# Design review: a nanobody against an archaeal Roadblock/LAMTOR2 protein

## The starting interface

The target was an archaeal Roadblock/LAMTOR2 domain-containing protein, possibly a single domain of it, and the binder was a 120-residue nanobody.

Target sequence: MLTRLLSNIDGVKACLLSREGEIVGGYGDGNITLFHQAMKMASDLKFGTVEEMWFEGNLTTVVATIRGGSSLWLTSDVLPVGRLSHEARSLRPIIEDLIEV

Starting design: QVQLVESGGGLVQAGGSLRLSCAASGSTSGIYAMGWYRQAPGKQRELVAAIHSDGRTNYGDFVKGRFTISRGNAKNTVYLQMNSLSVEDTAVYYCAAAKSVRRGVSLHYWGQGTQVTVSS

All structures were computer models, and all effects on binding were predicted from them rather than measured. Numbering is sequential along each chain, not by an antibody scheme, and mutations always refer to the binder.

The binder's CDR3 lay along a target strand, with Gly104, Ser106 and His108 making backbone hydrogen bonds to the stretch from target Glu51 to Glu56. Binder Val101, Val105 and Leu107 gathered around target Trp54, while binder Tyr32 and Ser100 rested on Phe47 in a target loop. CDR2 met the target's helical residues Met41, Asp44 and Leu45, and framework Tyr37 and Trp110 covered target Leu34. This design served as the first lead.

## The CDR3 strand

In design 1, Ser106Met + Leu107Ser left predicted affinity about unchanged. Met106 kept the backbone pairing and reached beyond target Phe47 to Ala42 and Met53, while Ser107 stayed on target Trp54 and hydrogen-bonded to Glu56. The added contacts brought no net benefit, and the starting design remained the current lead.

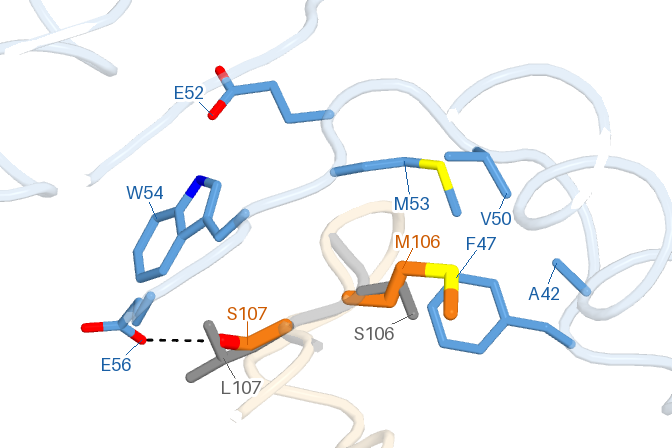
Ser106Met + Leu107Ser near target Ala42, Phe47, Met53, Trp54 and Glu56, with old side chains gray, new ones orange and target residues blue. The close-ups each come from a single predicted structure, whose polar contacts are dashed; the text counts only contacts that most of the models share.

Design 2, Ser100Val + His108Val, was predicted to bind far more weakly than the current lead. Ser100 had touched target Phe47, and His108 had lain against target Met53 and Phe55. The variant could not be placed reliably, so its contacts offered no explanation.

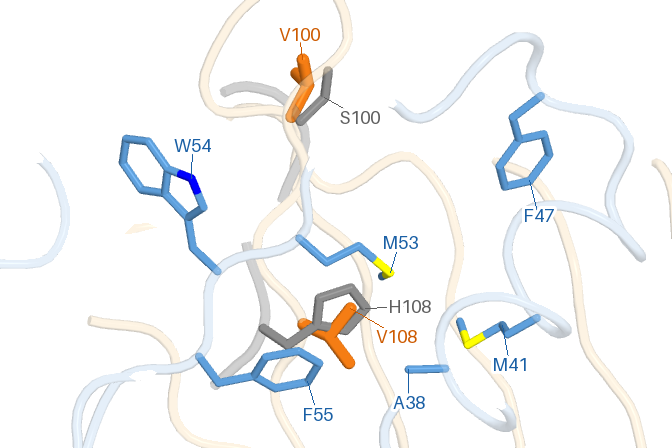
Ser100Val + His108Val with target Phe47, Met53, Trp54 and Phe55.

Carrying Ser106Val + Leu107Ala, the modelled complex of design 3 appeared far more stable than that of the current lead. Val106 kept the backbone bonds and settled against target Val50 and Met53, while Ala107 retained contact with target Trp54 but not Glu56. Binder Tyr32 also gained target Met41, Ala42 and Leu45, although binder His52 let go of that leucine. Valine favors strands and plausibly suited this nonpolar patch, but neither mutation was tested alone. Both were carried forward.

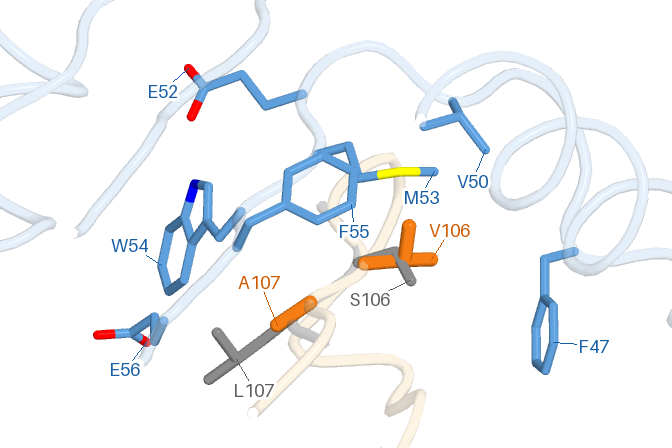
Ser106Val + Leu107Ala beside target Val50, Met53, Trp54 and Glu56.

His108Phe, in design 4, was a predicted downgrade. The histidine had contacted target Ala38, Met53 and Phe55. Phenylalanine exchanged Ala38 for Met41 and lost the backbone bond to target Glu56, suggesting that the larger, nonpolar ring disturbed the strand pairing. It was not kept.

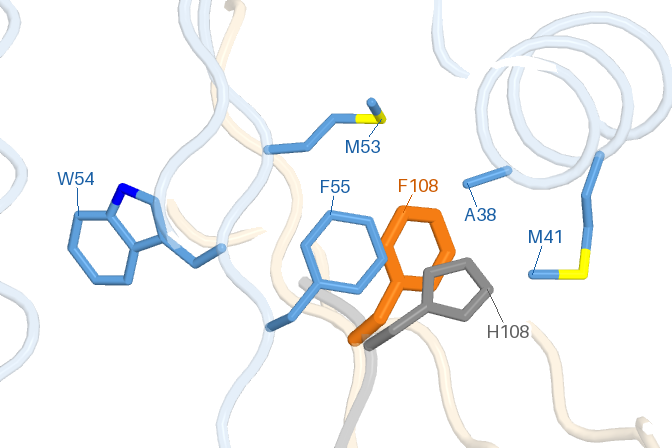
His108Phe among target Ala38, Met41, Met53 and Phe55.

## The helix face and neighboring CDR3 contacts

For design 5, Tyr32Asp + Tyr109His, the prediction was a loss in affinity. Asp32 kept target Phe47 but gave up Met41, Ala42 and Leu45, and His109 only grazed target Glu56, where the tyrosine had rested. A charge beside a nonpolar surface may have been costly, though either mutation could have been responsible.

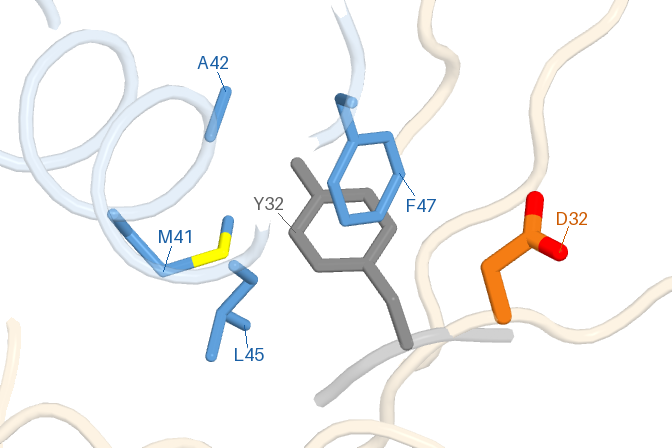
Tyr32Asp facing target Met41, Ala42, Leu45 and Phe47.

With Ala98Phe + Val106Lys, design 6 ranked far below the current lead in predicted binding. Phe98 made fuller contact with target Met41 than alanine had. Lys106 preserved the backbone bonds but left target Met53, lying against Phe47 and Val50. Putting a charge among these hydrophobic residues was a plausible penalty, as was crowding by the new ring.

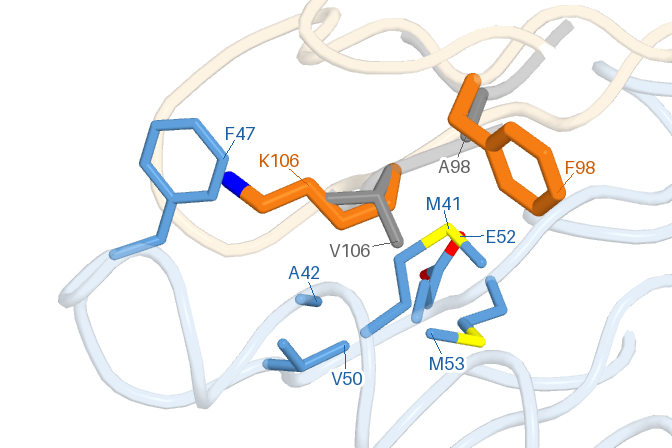
Ala98Phe + Val106Lys with target Met41, Phe47, Val50 and Met53.

Once Asp54Glu + Arg102Phe was in the sequence, in design 7, computed affinity was much lower. Glu54 lost the aspartate's marginal contact with target Leu45. Phe102 lay on target Trp54 and removed a positive charge close to target Arg89. That apparently helpful exchange did not explain the result, although contacts with target Leu34, Met41 and Gly57 were lost elsewhere.

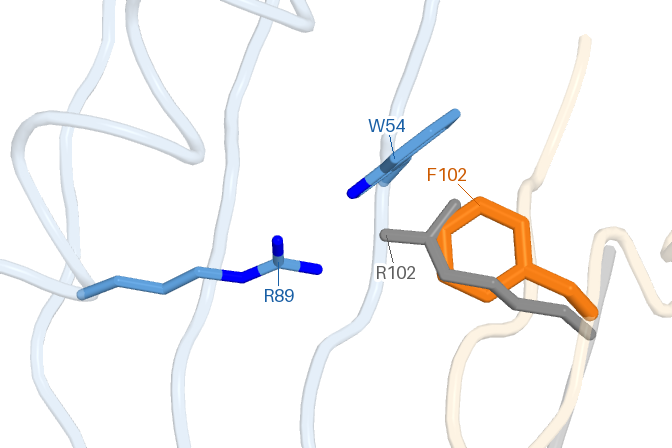
Arg102Phe near target Trp54 and Arg89.

Design 8, His52Tyr + Ala107Leu, was predicted to bind much more weakly than the current lead. Tyr52 extended from target Met41 to Asp44 and Leu45, hydrogen-bonding to the aspartate, and Leu107 spread from target Trp54 to Phe55 and Glu56. Meanwhile, binder Tyr32 and Ala33 lost target Met41. The larger side chains may have made their contacts at the expense of the surrounding fit.

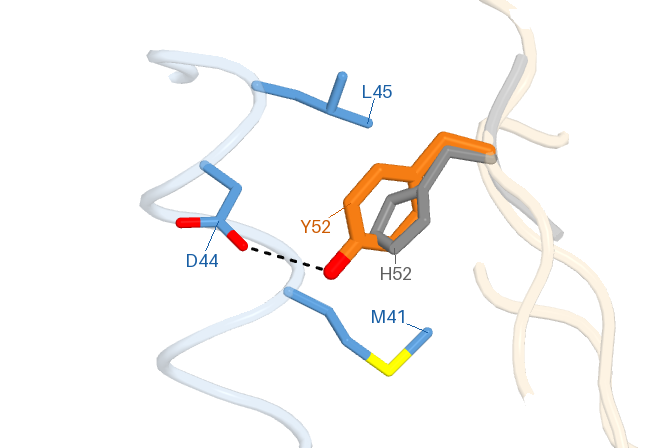
His52Tyr beside target Met41, Asp44 and Leu45.

Carrying Tyr32Arg + Ala50Leu, the modelled complex of design 9 appeared far less stable. Leu50 pressed more fully on target Met41, but Arg32 kept only target Phe47 of the tyrosine's partners. Binder Arg45 also lost its hold on target Asn31 and Leu34. Charge at binder position 32 was again a suspect, alongside the added bulk at 50.

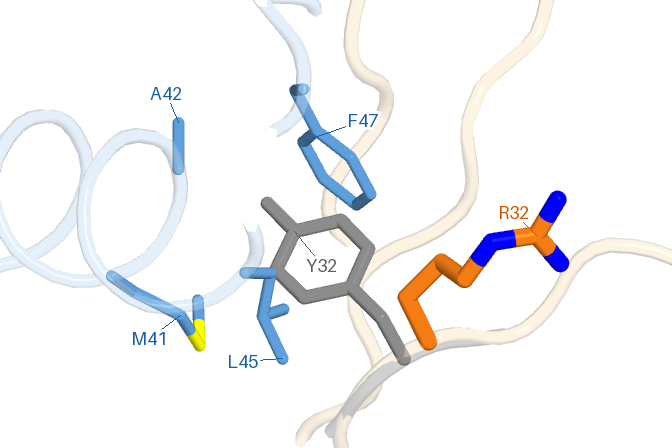
Tyr32Arg with target Met41, Ala42, Leu45 and Phe47.

Tyr32Gly + Ser53Asn, in design 10, was a predicted upgrade. Gly32 only brushed target Leu45 and Phe47, Asn53 lacked even the serine's faint contact with that leucine, and binder Ala33 moved from target Met41 to Leu45. These mostly reduced contacts did not explain the gain, though glycine may have let CDR1 adopt an easier conformation. The tyrosine was evidently dispensable here, so its removal alone was a poor explanation for designs 5 and 9. Both mutations joined the current lead.

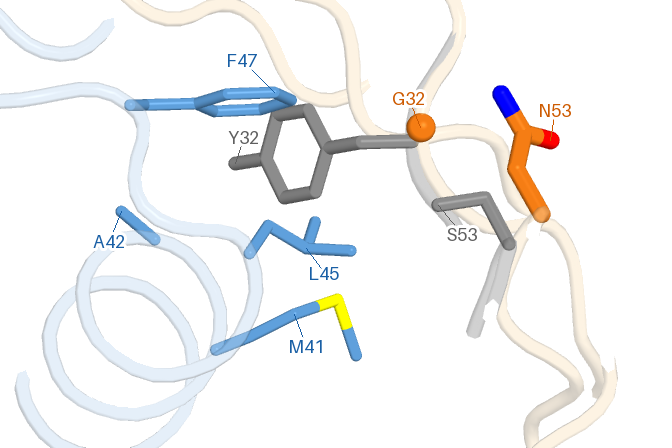
Tyr32Gly + Ser53Asn near target Met41, Ala42, Leu45 and Phe47.

## Around the target's Phe47 loop

For design 11, Ser100Trp, the prediction was a large loss in affinity. Tryptophan touched target Phe47, as serine had, and found no new partner. The contacts gave no clear cause, but the bulky ring may have fitted poorly beside the loop.

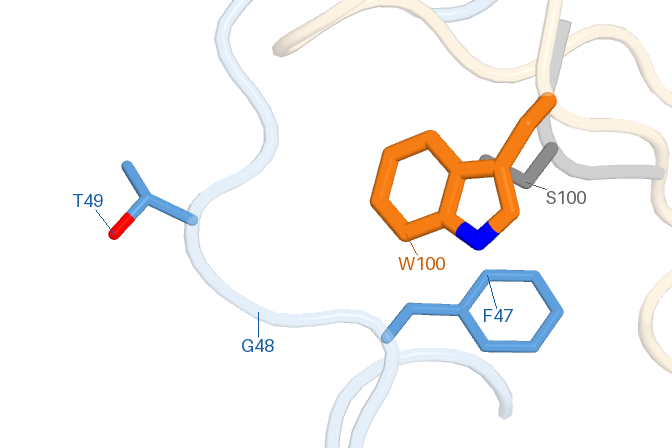
Ser100Trp beside target Phe47, Gly48 and Thr49.

With Ala33Met + Ser100Trp, design 12 ranked far below the current lead in predicted binding. Met33 added target Met41 to the alanine's contact with Leu45, and binder Leu47 and Ala50 gained helix contacts. Trp100 again met only target Phe47. Given design 11, tryptophan probably accounted for much of the loss, leaving the value of Met33 unknown.

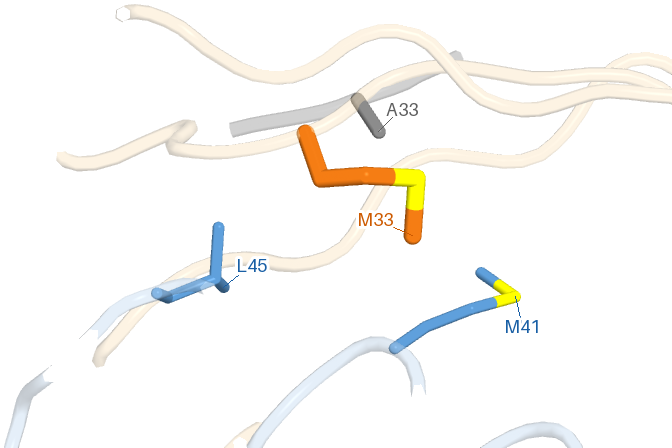
Ala33Met with target Met41 and Leu45.

## Across CDR3 and the edge of CDR1

Once Val106Arg + His108Met was introduced, in design 13, expected affinity was far lower. The original residues had both contacted target Met53 and supplied backbone bonds to its strand. No dependable binding geometry emerged for the variant. The result was consistent with charge being unwelcome at binder position 106, without isolating that effect.

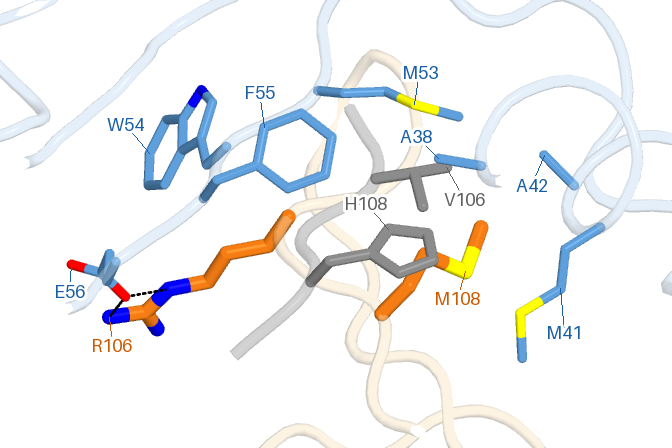
Val106Arg + His108Met with target Ala38, Met41, Ala42 and Met53 through Glu56.

Design 14, Thr28Ile, was predicted to bind about as well as the current lead. Neither side chain made a lasting contact with the target, which probably explained why this CDR1 change mattered little. Threonine was retained.

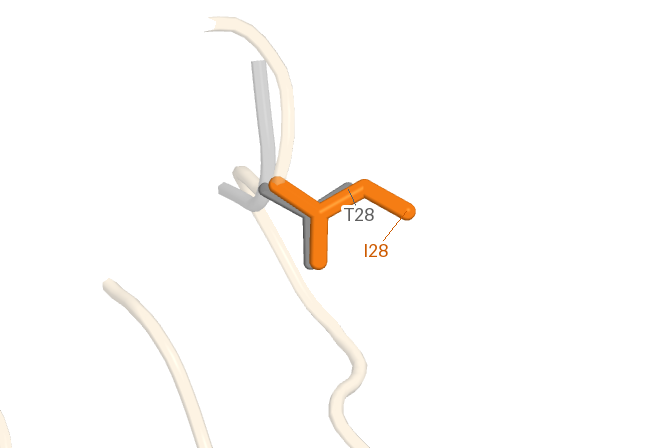
Thr28Ile, with no target residue near enough to be drawn.

Carrying Ser100Pro, the modelled complex of design 15 appeared more stable. Proline kept the contact with target Phe47, and binder Ala33 shifted from target Leu45 back to Met41. Unlike tryptophan, proline is compact and restricts the backbone, so it may have held CDR3 in a suitable shape without crowding the loop. This design became the current lead.

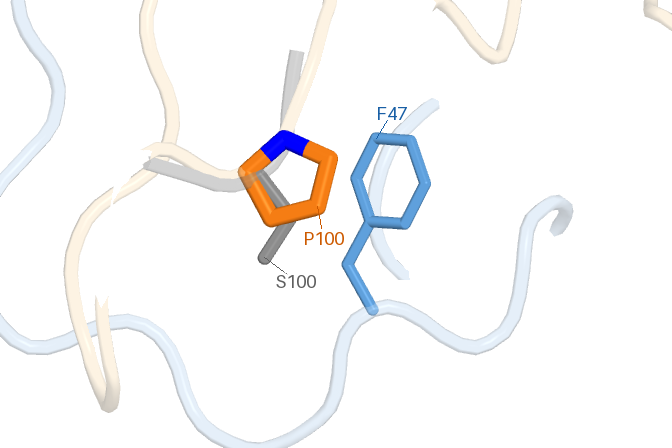
Ser100Pro beside target Phe47.

Pro100Ile + His108Ser, in design 16, was a severe predicted downgrade. Ile100 lost target Phe47. Ser108 touched target Met41 and still bonded to the Trp54 backbone, but gave up Ala38, Met53, Phe55 and the backbone bond to Glu56. The whole binder shifted, its Tyr37 leaving target Leu34 for Asp44, which suggested that one or both replaced residues had helped set its position.

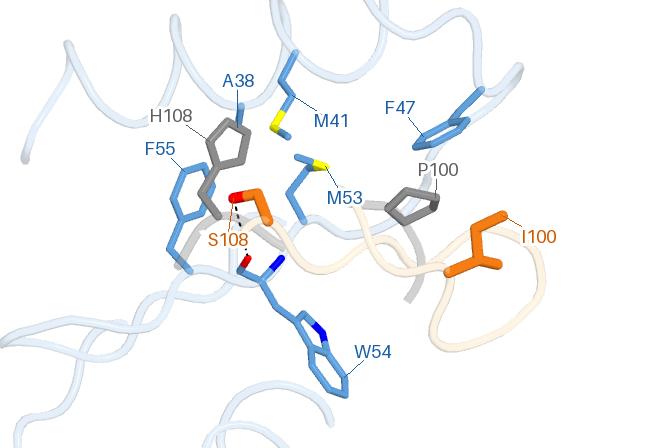
Pro100Ile + His108Ser with target Ala38, Met41, Phe47, Met53 and Phe55.

For design 17, Arg102Glu, the prediction was a large loss in affinity. Glutamate turned the like-charge approach to target Arg89 into a salt bridge, but lost the arginine's contact with target Trp54. An exposed salt bridge may not repay the cost of shedding water. Yet Phe102 had touched that tryptophan in design 7, which also fared poorly, so the contacts did not fully explain the preference for arginine.

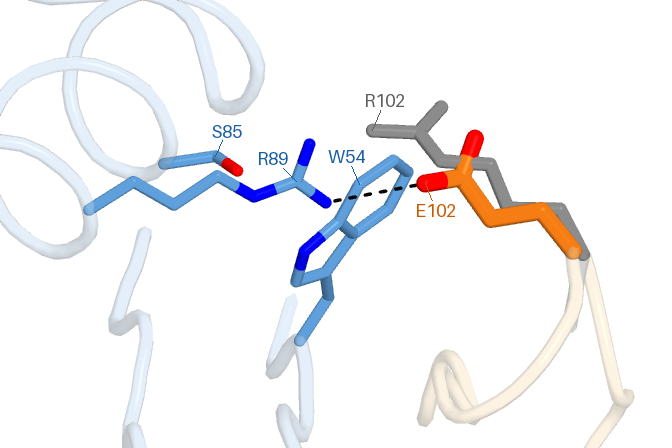
Arg102Glu near target Trp54, Ser85 and Arg89.

## The whole interface

The best design overall was design 15, which combined Tyr32Gly + Ser53Asn + Ser100Pro + Ser106Val + Leu107Ala. It was predicted to bind far better than the start, and its interface was modelled with confidence.

Final design: QVQLVESGGGLVQAGGSLRLSCAASGSTSGIGAMGWYRQAPGKQRELVAAIHNDGRTNYGDFVKGRFTISRGNAKNTVYLQMNSLSVEDTAVYYCAAAKPVRRGVVAHYWGQGTQVTVSS

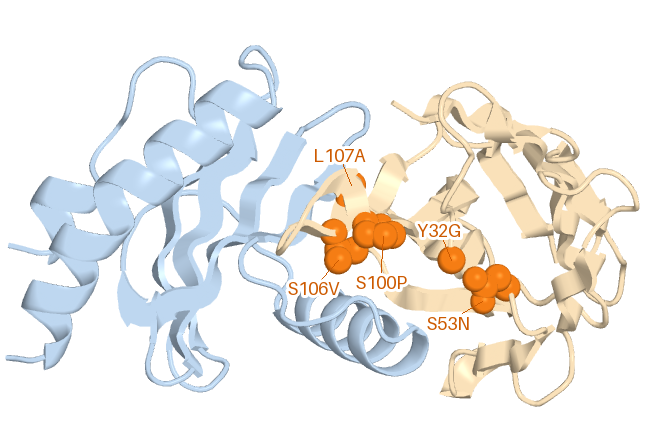
The final complex, with the target pale blue, the binder pale orange and side chains that differ from the start as orange spheres.

The predictions favored a binder whose CDR3 paired with the target backbone from Glu51 to Glu56, through binder positions 104, 106, 108 and 110. The preferred side chains were a compact, nonpolar valine at 106 against target Phe47 and Met53, together with a small alanine at 107 against target Trp54. Histidine suited position 108, against target Ala38, Met53 and Phe55, and every design that replaced it fared worse.

Around that strand, the predictions favored proline at binder position 100 on target Phe47, arginine at 102 on target Trp54, and glycine at 32 paired with asparagine at 53. Binder Ala33 and His52 met target Met41 and Leu45, while framework Tyr37, Arg45 and Trp110 covered target Leu34.

Single mutations argued directly against tryptophan at binder position 100, glutamate at 102 and phenylalanine at 108. Paired mutations gave less certain warnings against charge at 32 or 106 and added bulk at 50, 52, 98 or 107. Extra contacts and neater charge pairing were unreliable guides, since the predicted gains came in designs with compact substitutions and an intact strand pairing.